Nanobody variants against a BlaI/MecI/CopY family regulator

The site on this target, a BlaI/MecI/CopY family transcriptional regulator from Catenulisporales, mixes two kinds of chemistry. One helix carries acidic and polar side chains among exposed leucines, while the neighboring surface presents aromatic rings, arginines and open backbone. A binder has to cover the nonpolar parts without leaving buried polar groups unpaired. All structures and outcomes described here are computed, and none is measured.

Target sequence: MARLGELERAVMDVLWNTPEPVPATHIVDVLPREHAPAVTTILTVLDRLGAKGFVTRVRHGRAYRYSATTSKAELIANTMLEALDTTSDRRSALVHFAGAVSEEEKAVLRELLASG

Starting nanobody: EVQLVESGGGVVQPGGSLRLSCAASGFTTSAGTMYWYRQAAGIERELIASIGLLDRTKYVDSVKGRFTISRDNSENTMYLQMNSLRAEDTGLYYCAKLRPSFDSALGFLEPSLYWGQGTLVTVSS

The predicted pose of the binder on its target:
Amino acid sequence: MARLGELERAVMDVLWNTPEPVPATHIVDVLPREHAPAVTTILTVLDRLGAKGFVTRVRHGRAYRYSATTSKAELIANTMLEALDTTSDRRSALVHFAGAVSEEEKAVLRELLASG
Amino acid sequence: EVQLVESGGGVVQPGGSLRLSCAASGFTTSAGTMYWYRQAAGIERELIASIGLLDRTKYVDSVKGRFTISRDNSENTMYLQMNSLRAEDTGLYYCAKLRPSFDSALGFLEPSLYWGQGTLVTVSS
Repeated sequence: MARLGELERAVMDVLWNTPEPVPATHIVDVLPREHAPAVTTILTVLDRLGAKGFVTRVRHGRAYRYSATTSKAELIANTMLEALDTTSDRRSALVHFAGAVSEEEKAVLRELLASG
Repeated sequence: EVQLVESGGGVVQPGGSLRLSCAASGFTTSAGTMYWYRQAAGIERELIASIGLLDRTKYVDSVKGRFTISRDNSENTMYLQMNSLRAEDTGLYYCAKLRPSFDSALGFLEPSLYWGQGTLVTVSS
């Protein structure tokens, strides 16, 4: 029994962990073996994700190669901005965030903000 | 509440240029990650360009070097400058904005997009 949503997540995880566009056969090859679906099933999932704007494709010879439209890091960053958009007190939210991140994360932030 | 309105489409000869605009509203922060898609008759909508949070741009090969995506954050307007237009560039052009959710950021659900209504570009002699 295939579960809707689980296969879509697994496909997206493959695409998010693969920086270059890949053929559908690559996705089949890297999915967990115990439930490896047919290539035609993966193509159907890719078409659904493409219709939602989540996956894009490029023609390579006679076949398509697929990639995520947005990296996981970009998705997370957009989500953080959306969360800030829900409050009128953005300064307080940023103060709490900055106080809660690890020392390693603070060092990354200091470096990025100093350079930009 | 988020609204995207495209404009600037029209009829142009091969080799010509057009500049599309996407006016975005319904938010108070930066516009976030935004995209241009196009749809030719009988073909699925395709991503052609994106502009990310750090204003990093990406293009599909078929438009690279001819199209330029940009935006003016002070007016919340994204642009697509289209040069060296070809007959195969004919289609309905949509802007889109990433609509993240908490669950999609955690990897449990796919994100979605806000879509504009589209503006028609016709490249013909």

Numbering is sequential along each chain and follows no antibody scheme. Each round makes replacements in the reference, the best binder so far, which is initially the starting nanobody.

Round 1 tests Thr29→Gln/Leu98→Ser. Thr29 in CDR1 rests against target Asp85 and Arg90, with a backbone hydrogen bond to the aspartate, and Leu98 in CDR3 covers target Leu75 and Asn78. The variant ranks worse. Its placement on the target is uncertain, so new contacts cannot be assigned. Losing the leucine's nonpolar cover is a plausible cost, but neither replacement is isolated.

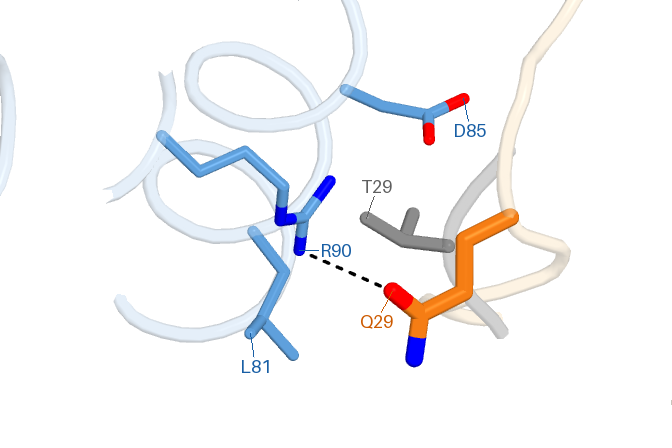
Thr29→Gln, with the old side chain in gray, the new one in orange, and target Leu81, Asp85 and Arg90 in blue. Dashes in these pictures mark polar contacts in a single prediction; the text goes by what most predictions agree on, which may be fewer bonds.

Round 2 tests Thr29→Ser/Leu53→Ile. Thr29 meets target Asp85 and Arg90, while Leu53 in CDR2 lies against target Ala77, Asn78 and Leu81 and hydrogen-bonds through its backbone to target Glu74. The ranking is essentially unchanged, and the reference stays. Ile53 reproduces the leucine's contacts and Ser29 keeps the backbone bond, although some packing is lost there and elsewhere. These conservative replacements appear to be tolerated.

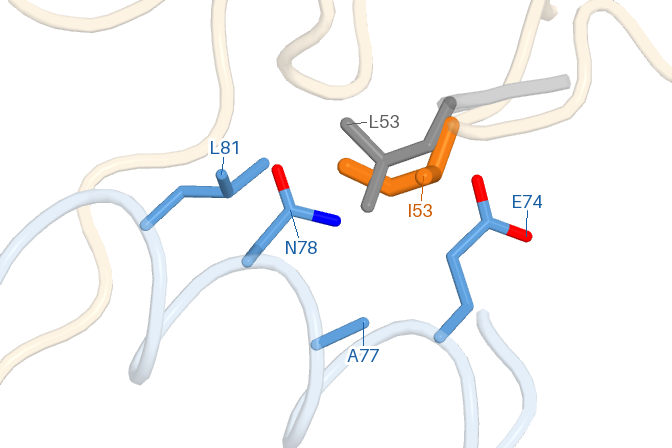
Leu53→Ile beside target Glu74, Ala77, Asn78 and Leu81.

Round 3 makes Gly32→Leu/Lys97→Tyr. Gly32 in CDR1 only grazes target Asn78, and Lys97 in CDR3 has no lasting target contact. The calculation disfavors the pair and yields no reliable complex. Added bulk might crowd the interface or reshape the loops, but the contacts do not establish a cause.

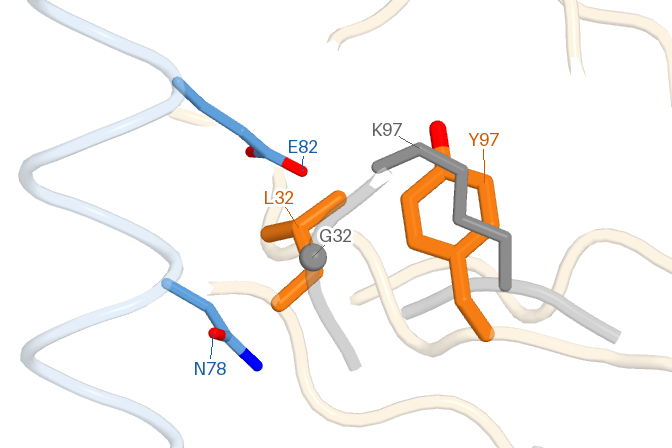
Gly32→Leu/Lys97→Tyr with target Asn78 and Glu82.

Round 4 tries Thr29→Ile alone, replacing the hydroxyl-bearing side chain beside target Asp85 and Arg90. It ranks about level with the reference and is not kept. Ile29 makes no persistent contact, and binder Thr28 loses a hydrogen bond to target Asp85. This edge of the interface therefore seems to contribute little.

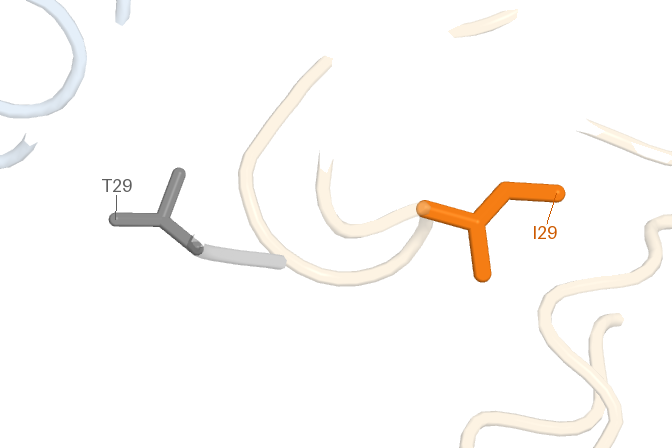
Thr29→Ile, with the old binder laid onto the new pose and no target residue near enough to draw.

Round 5 tests Thr33→Tyr in CDR1. The threonine hydrogen-bonds to target Glu74 and Asn78, and its backbone also bonds to that asparagine. Tyrosine ranks worse, and no dependable pose emerges. It too has a hydroxyl, but at the far end of a ring that probably cannot fit so close to the helix.

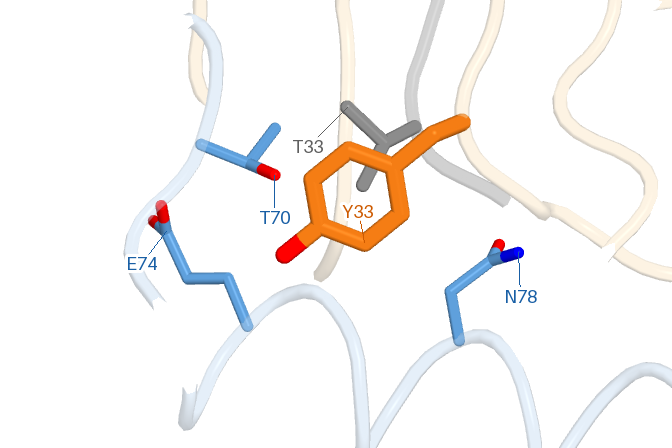
Thr33→Tyr with target Thr70, Glu74 and Asn78.

Round 6 combines Thr29→Pro/Pro100→Glu. Thr29 has its backbone bond to target Asp85, and Pro100 in CDR3 sits against target Asn78, Thr79 and Glu82. The combination is disfavored by the calculation, which cannot place it with confidence. Proline removes the backbone NH at position 29, and glutamate brings negative charge near target Glu82, so either could be responsible.

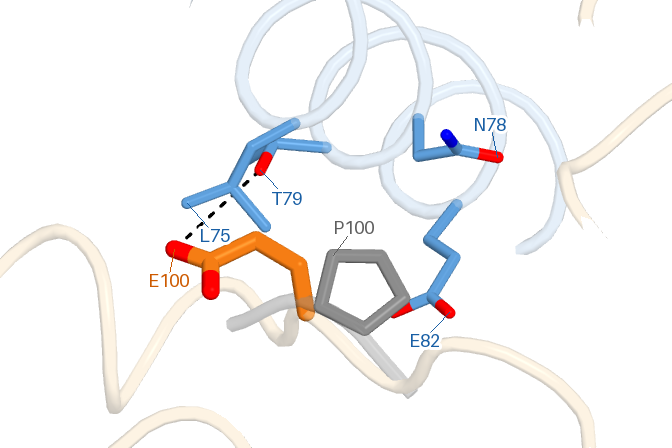
Pro100→Glu with target Leu75, Asn78, Thr79 and Glu82.

Round 7 makes Thr28→Ser/Pro100→His. Thr28 in CDR1 hydrogen-bonds to target Asp85 through side chain and backbone, and Pro100 lies on the helix around target Thr79. This variant ranks worse, with its contacts unresolved. Because serine preserves a hydroxyl, the larger, polar histidine is the likelier cause, though it is not tested alone.

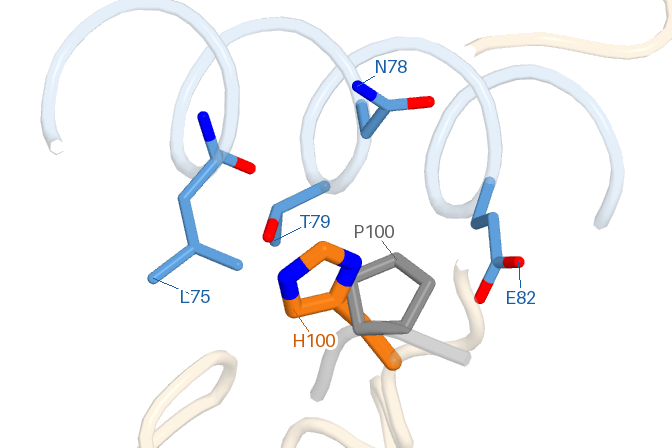
Pro100→His with target Leu75, Asn78, Thr79 and Glu82.

Round 8 tests Leu106→Thr, at a CDR3 position with no consistent target contact. It ranks better and becomes the reference. Thr106 only brushes target Arg3 and Arg9. Elsewhere, binder Arg99 gains a salt bridge to target Glu82, and binder Pro100 reaches target Leu75. Binder Glu44 loses its salt bridge to target Arg57, and binder Leu53 draws away from target Asn78 and Leu81. The benefit looks indirect, perhaps arising from a different seating of CDR3.

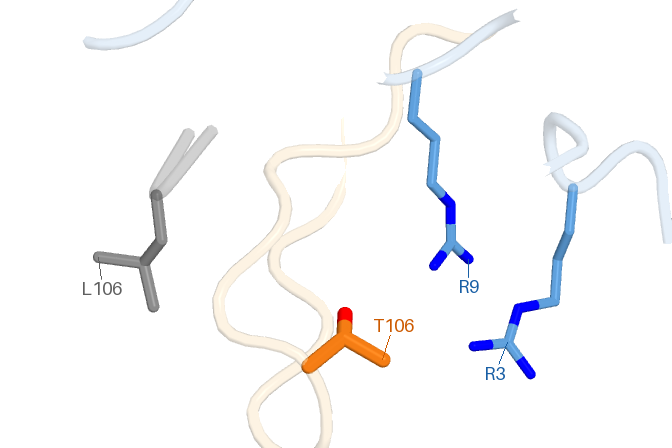
Leu106→Thr near target Arg3 and Arg9, with the old binder laid onto the new pose.

Round 9 tries Ser30→Asp/Glu110→Thr. Ser30 in CDR1 has no regular partner, while Glu110 in CDR3 now lies against target Arg3 and hydrogen-bonds to the backbone of target Leu4. The calculation disfavors the variant. Asp30 finds no partner either, and Thr110 merely touches target Leu4. Losing the hydrogen bond and a negative charge beside the target's arginines may explain the result.

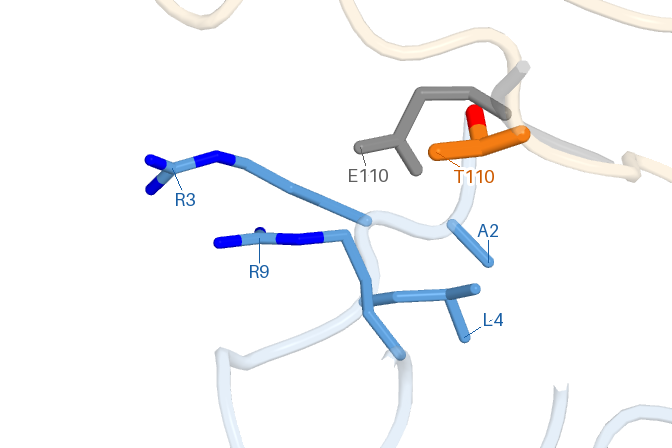
Glu110→Thr with target Ala2, Arg3, Leu4 and Arg9.

Round 10 makes the single replacement Pro100→Lys, where the proline now nestles against target Leu75, Asn78 and Thr79. Lysine ranks far worse and gives no trustworthy pose. A positive charge near target Glu82 apparently cannot substitute for a compact ring that both fits the helix surface and restrains the loop.

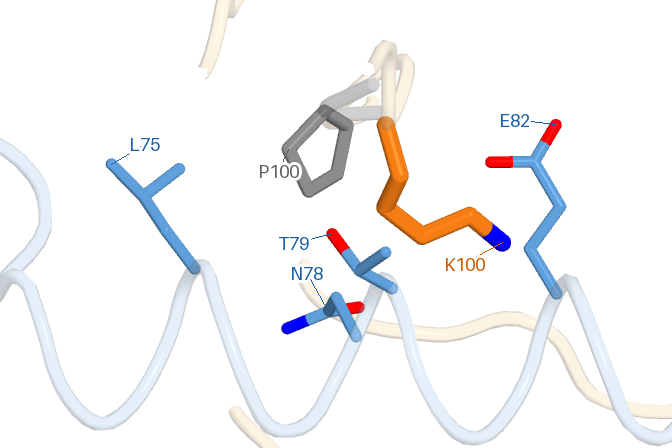
Pro100→Lys with target Leu75, Asn78, Thr79 and Glu82.

Round 11 tests Pro100→Asn/Ser112→Val, changing that same proline and a CDR3 serine that skims target Phe54. The pair ranks worse. Asn100 contacts and hydrogen-bonds to target Thr79 and Leu75, bonding to the leucine's backbone, and Val112 meets target Ala2. Binder Ile-like packing aside, the loop also shifts its bonds: binder Leu109 gains one to target Arg9, while binder Glu110 loses its bond to target Leu4. The new polar contacts may not repay the loss of proline's rigidity.

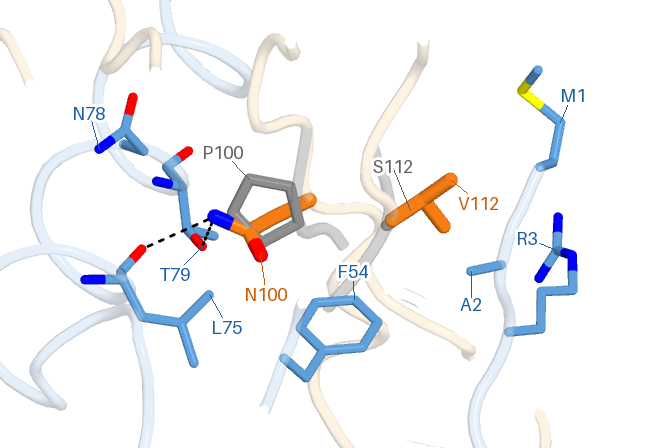
Pro100→Asn/Ser112→Val with target residues including Ala2, Phe54, Leu75 and Thr79.

Round 12 combines Thr33→Ser/Pro111→Tyr. Thr33 bonds to target Glu74 and Asn78, and Pro111 in CDR3 fits against target Leu4, Trp16 and Phe54. The calculation strongly disfavors this variant. Ser33 keeps the hydrogen bonds but loses the packing against target Glu74. Tyr111 leaves target Leu4 and Trp16, lies on target Phe54 and Leu75, and bonds to the target backbone at Gly53 and Phe54. Binder Arg99 also loses its salt bridge. The large ring may displace CDR3, though the missing threonine methyl could matter too.

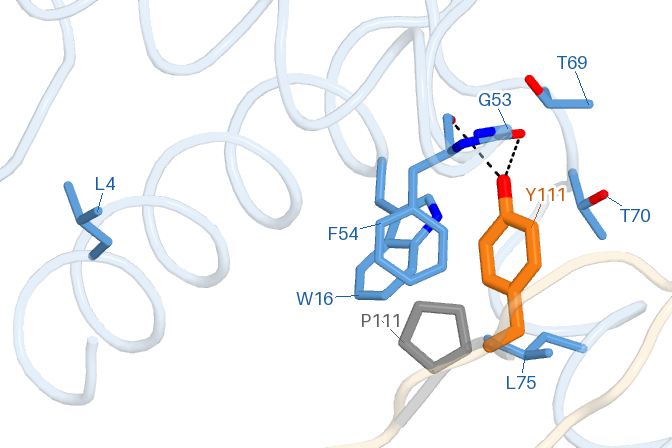
Pro111→Tyr with target residues including Leu4, Trp16, Gly53, Phe54 and Leu75.

Round 13 tries Pro100→Glu by itself, removing the ring that contacts target Leu75, Asn78 and Thr79. It ranks far worse, and its binding geometry is unresolved. Repulsion from target Glu82 may contribute, but since lysine also fares badly, loss of proline's shape is the simpler inference.

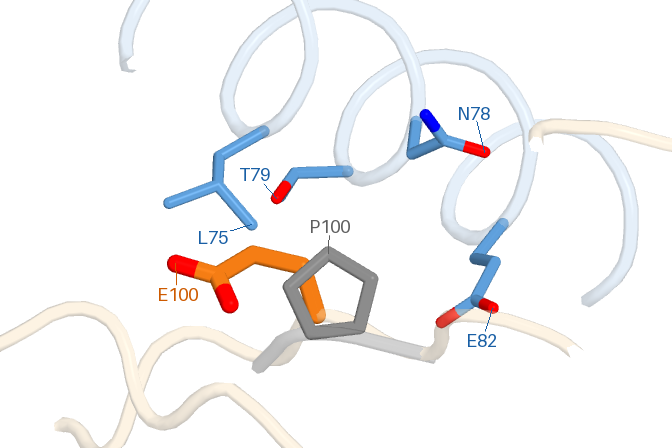
Pro100→Glu beside target Leu75, Asn78, Thr79 and Glu82.

Round 14 tests Gly52→Asp/Pro100→Arg. Gly52 in CDR2 lightly touches target Glu74, and Pro100 occupies its patch on the helix. The pair is heavily disfavored by the calculation, with no reliable placement. Aspartate could be repelled by target Glu74, but the single replacements at position 100 suggest that losing proline would be enough.

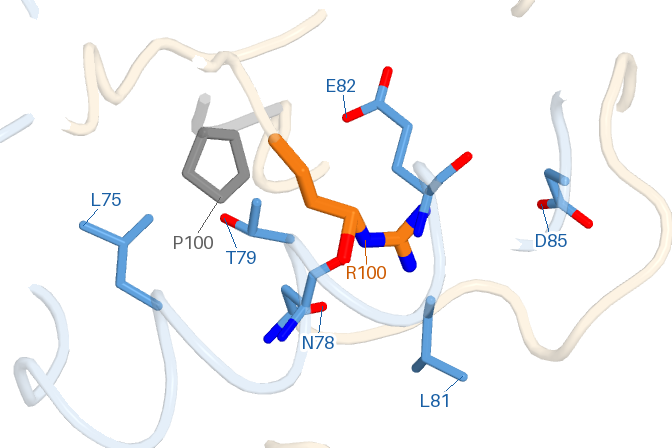
Pro100→Arg with target residues including Leu75, Asn78, Thr79 and Glu82.

Round 15 makes Thr33→Leu/Leu53→Tyr. Thr33 hydrogen-bonds to target Glu74 and Asn78, while Leu53 touches target Ala77 and bonds through its backbone to the same glutamate. The result ranks far worse and is too uncertain in pose for contacts to be read. Leucine cannot supply threonine's side-chain hydrogen bonds, and both new residues are larger, so unpaired polar groups and crowding are each plausible.

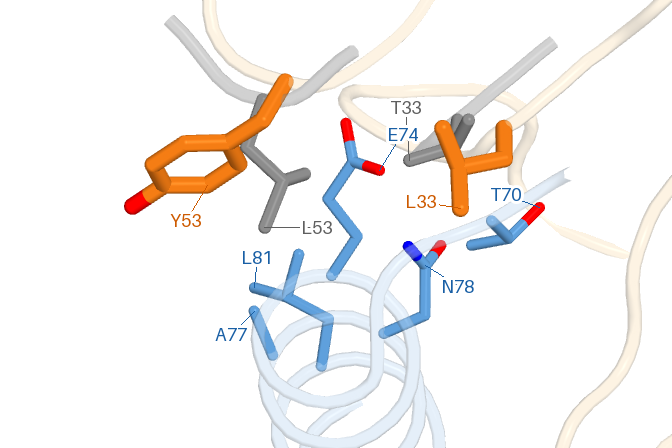
Thr33→Leu/Leu53→Tyr with target Thr70, Glu74, Ala77, Asn78 and Leu81.

Round 16 tries Phe102→Tyr/Leu109→Ile in CDR3. Phe102 makes glancing contact with target Thr79, and Leu109 lies across target Leu75, Ile76 and Thr79. The calculation favors the pair, and both replacements join the reference. Tyr102 remains peripheral, while Ile109 keeps target Leu75 and Thr79 but gives up Ile76. These contacts do not explain the gain. A more polar ring or a stiffer, β-branched residue might suit the loop.

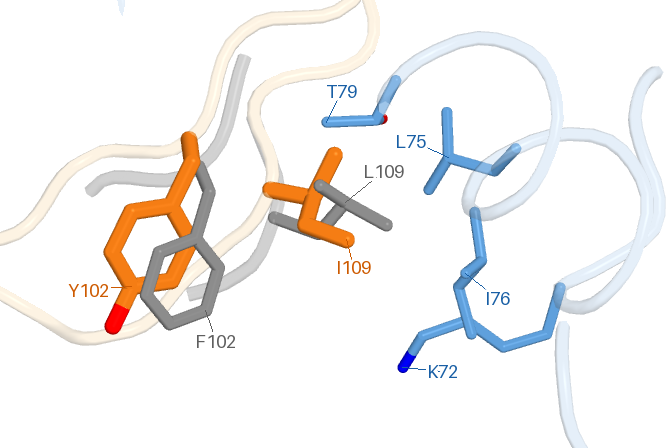
Phe102→Tyr/Leu109→Ile with target Lys72, Leu75, Ile76 and Thr79.

Round 17 tests Asp103→Ser/Leu113→Phe in CDR3. Asp103 forms a salt bridge with target Arg3, and Leu113 covers target Gly53 and Phe54. This variant ranks worse. Phe113 covers the same residues, but Ser103 scarcely reaches the arginine. Binder Arg99 loses its bridge to target Glu82, and binder Phe108 leaves target Trp16. The lost charge pairs probably outweigh the hydrogen bonds gained to target Arg9 and Arg90, although neither replacement can be singled out.

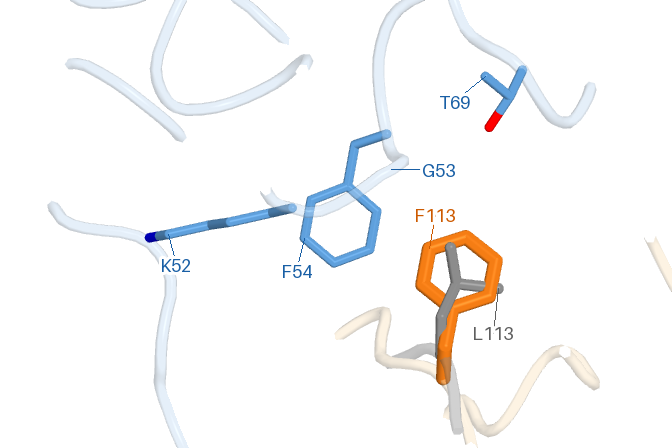
Leu113→Phe with target Lys52, Gly53, Phe54 and Thr69.

Round 18 combines Phe108→Thr/Ser112→Tyr in CDR3. Phe108 rests on target Leu4, Arg9 and Trp16, while Ser112 just grazes target Met1 and Phe54. The variant ranks better and becomes the reference. Thr108 retains only the arginine contact, Tyr112 and binder Tyr114 settle against target Met1, and the backbone of binder Ile109 hydrogen-bonds to target Arg9. Aromatic rings pair well with methionine, and a smaller residue at 108 may let the backbone approach the arginine, but the two effects are not separated.

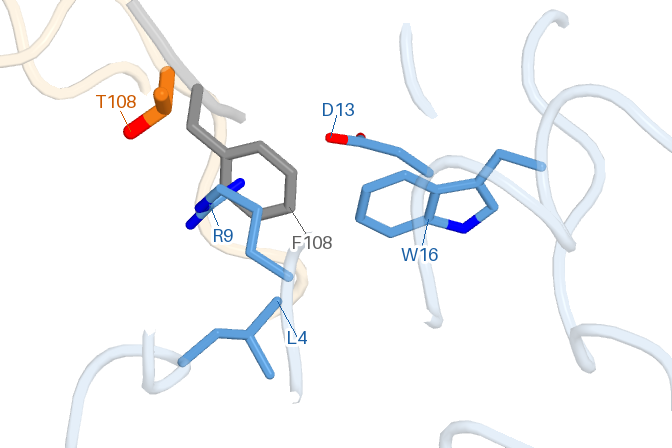
Phe108→Thr with target Leu4, Arg9, Asp13 and Trp16.

The best design of the series carries Phe102→Tyr/Leu106→Thr/Phe108→Thr/Leu109→Ile/Ser112→Tyr, all in CDR3. It ranks far better than the start, and its interface is predicted with confidence.

Final sequence: EVQLVESGGGVVQPGGSLRLSCAASGFTTSAGTMYWYRQAAGIERELIASIGLLDRTKYVDSVKGRFTISRDNSENTMYLQMNSLRAEDTGLYYCAKLRPSYDSATGTIEPYLYWGQGTLVTVSS

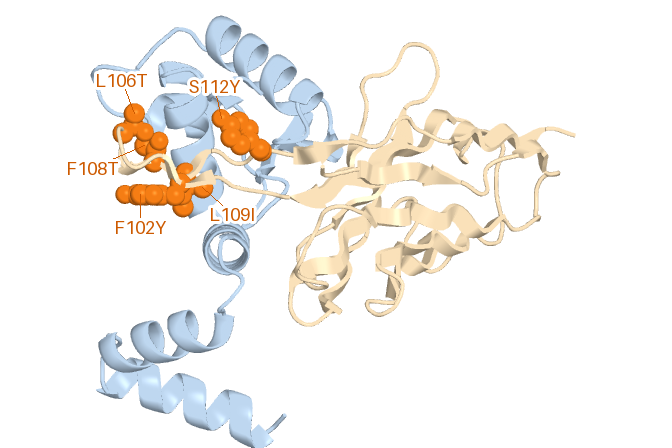
The whole final complex, with the target in pale blue, the binder in pale orange, and side chains that differ from the start as orange spheres.

Along the target helix from Glu74 to Glu82, the predictions favor compact, closely fitted side chains. Binder Thr33 offers a small hydroxyl-bearing side chain to target Glu74 and Asn78, and binder Pro100 sets a rigid ring against target Leu75, Asn78 and Thr79. Around them, aliphatic binder Leu98 and Ile109 cover target Leu75, and binder Arg99 pairs with target Glu82.

Near the target's N-terminus, the favored design places acidic binder Asp103 and Glu110 opposite target Arg3 and Arg9, binder Pro111 against target Leu4, Trp16 and Phe54, and tyrosines at binder positions 112 and 114 against target Met1. Binder Leu113 covers target Gly53 and Phe54. The evidence for this side comes from modelled contacts and paired replacements, so it is less specific.

The predictions leave some freedom at binder position 29, accept isoleucine at 53, and prefer threonine to leucine at 106. They argue most clearly against replacing Pro100 or putting a bulky residue at 33, and more tentatively against enlarging Pro111 or removing the acidic side chains of CDR3.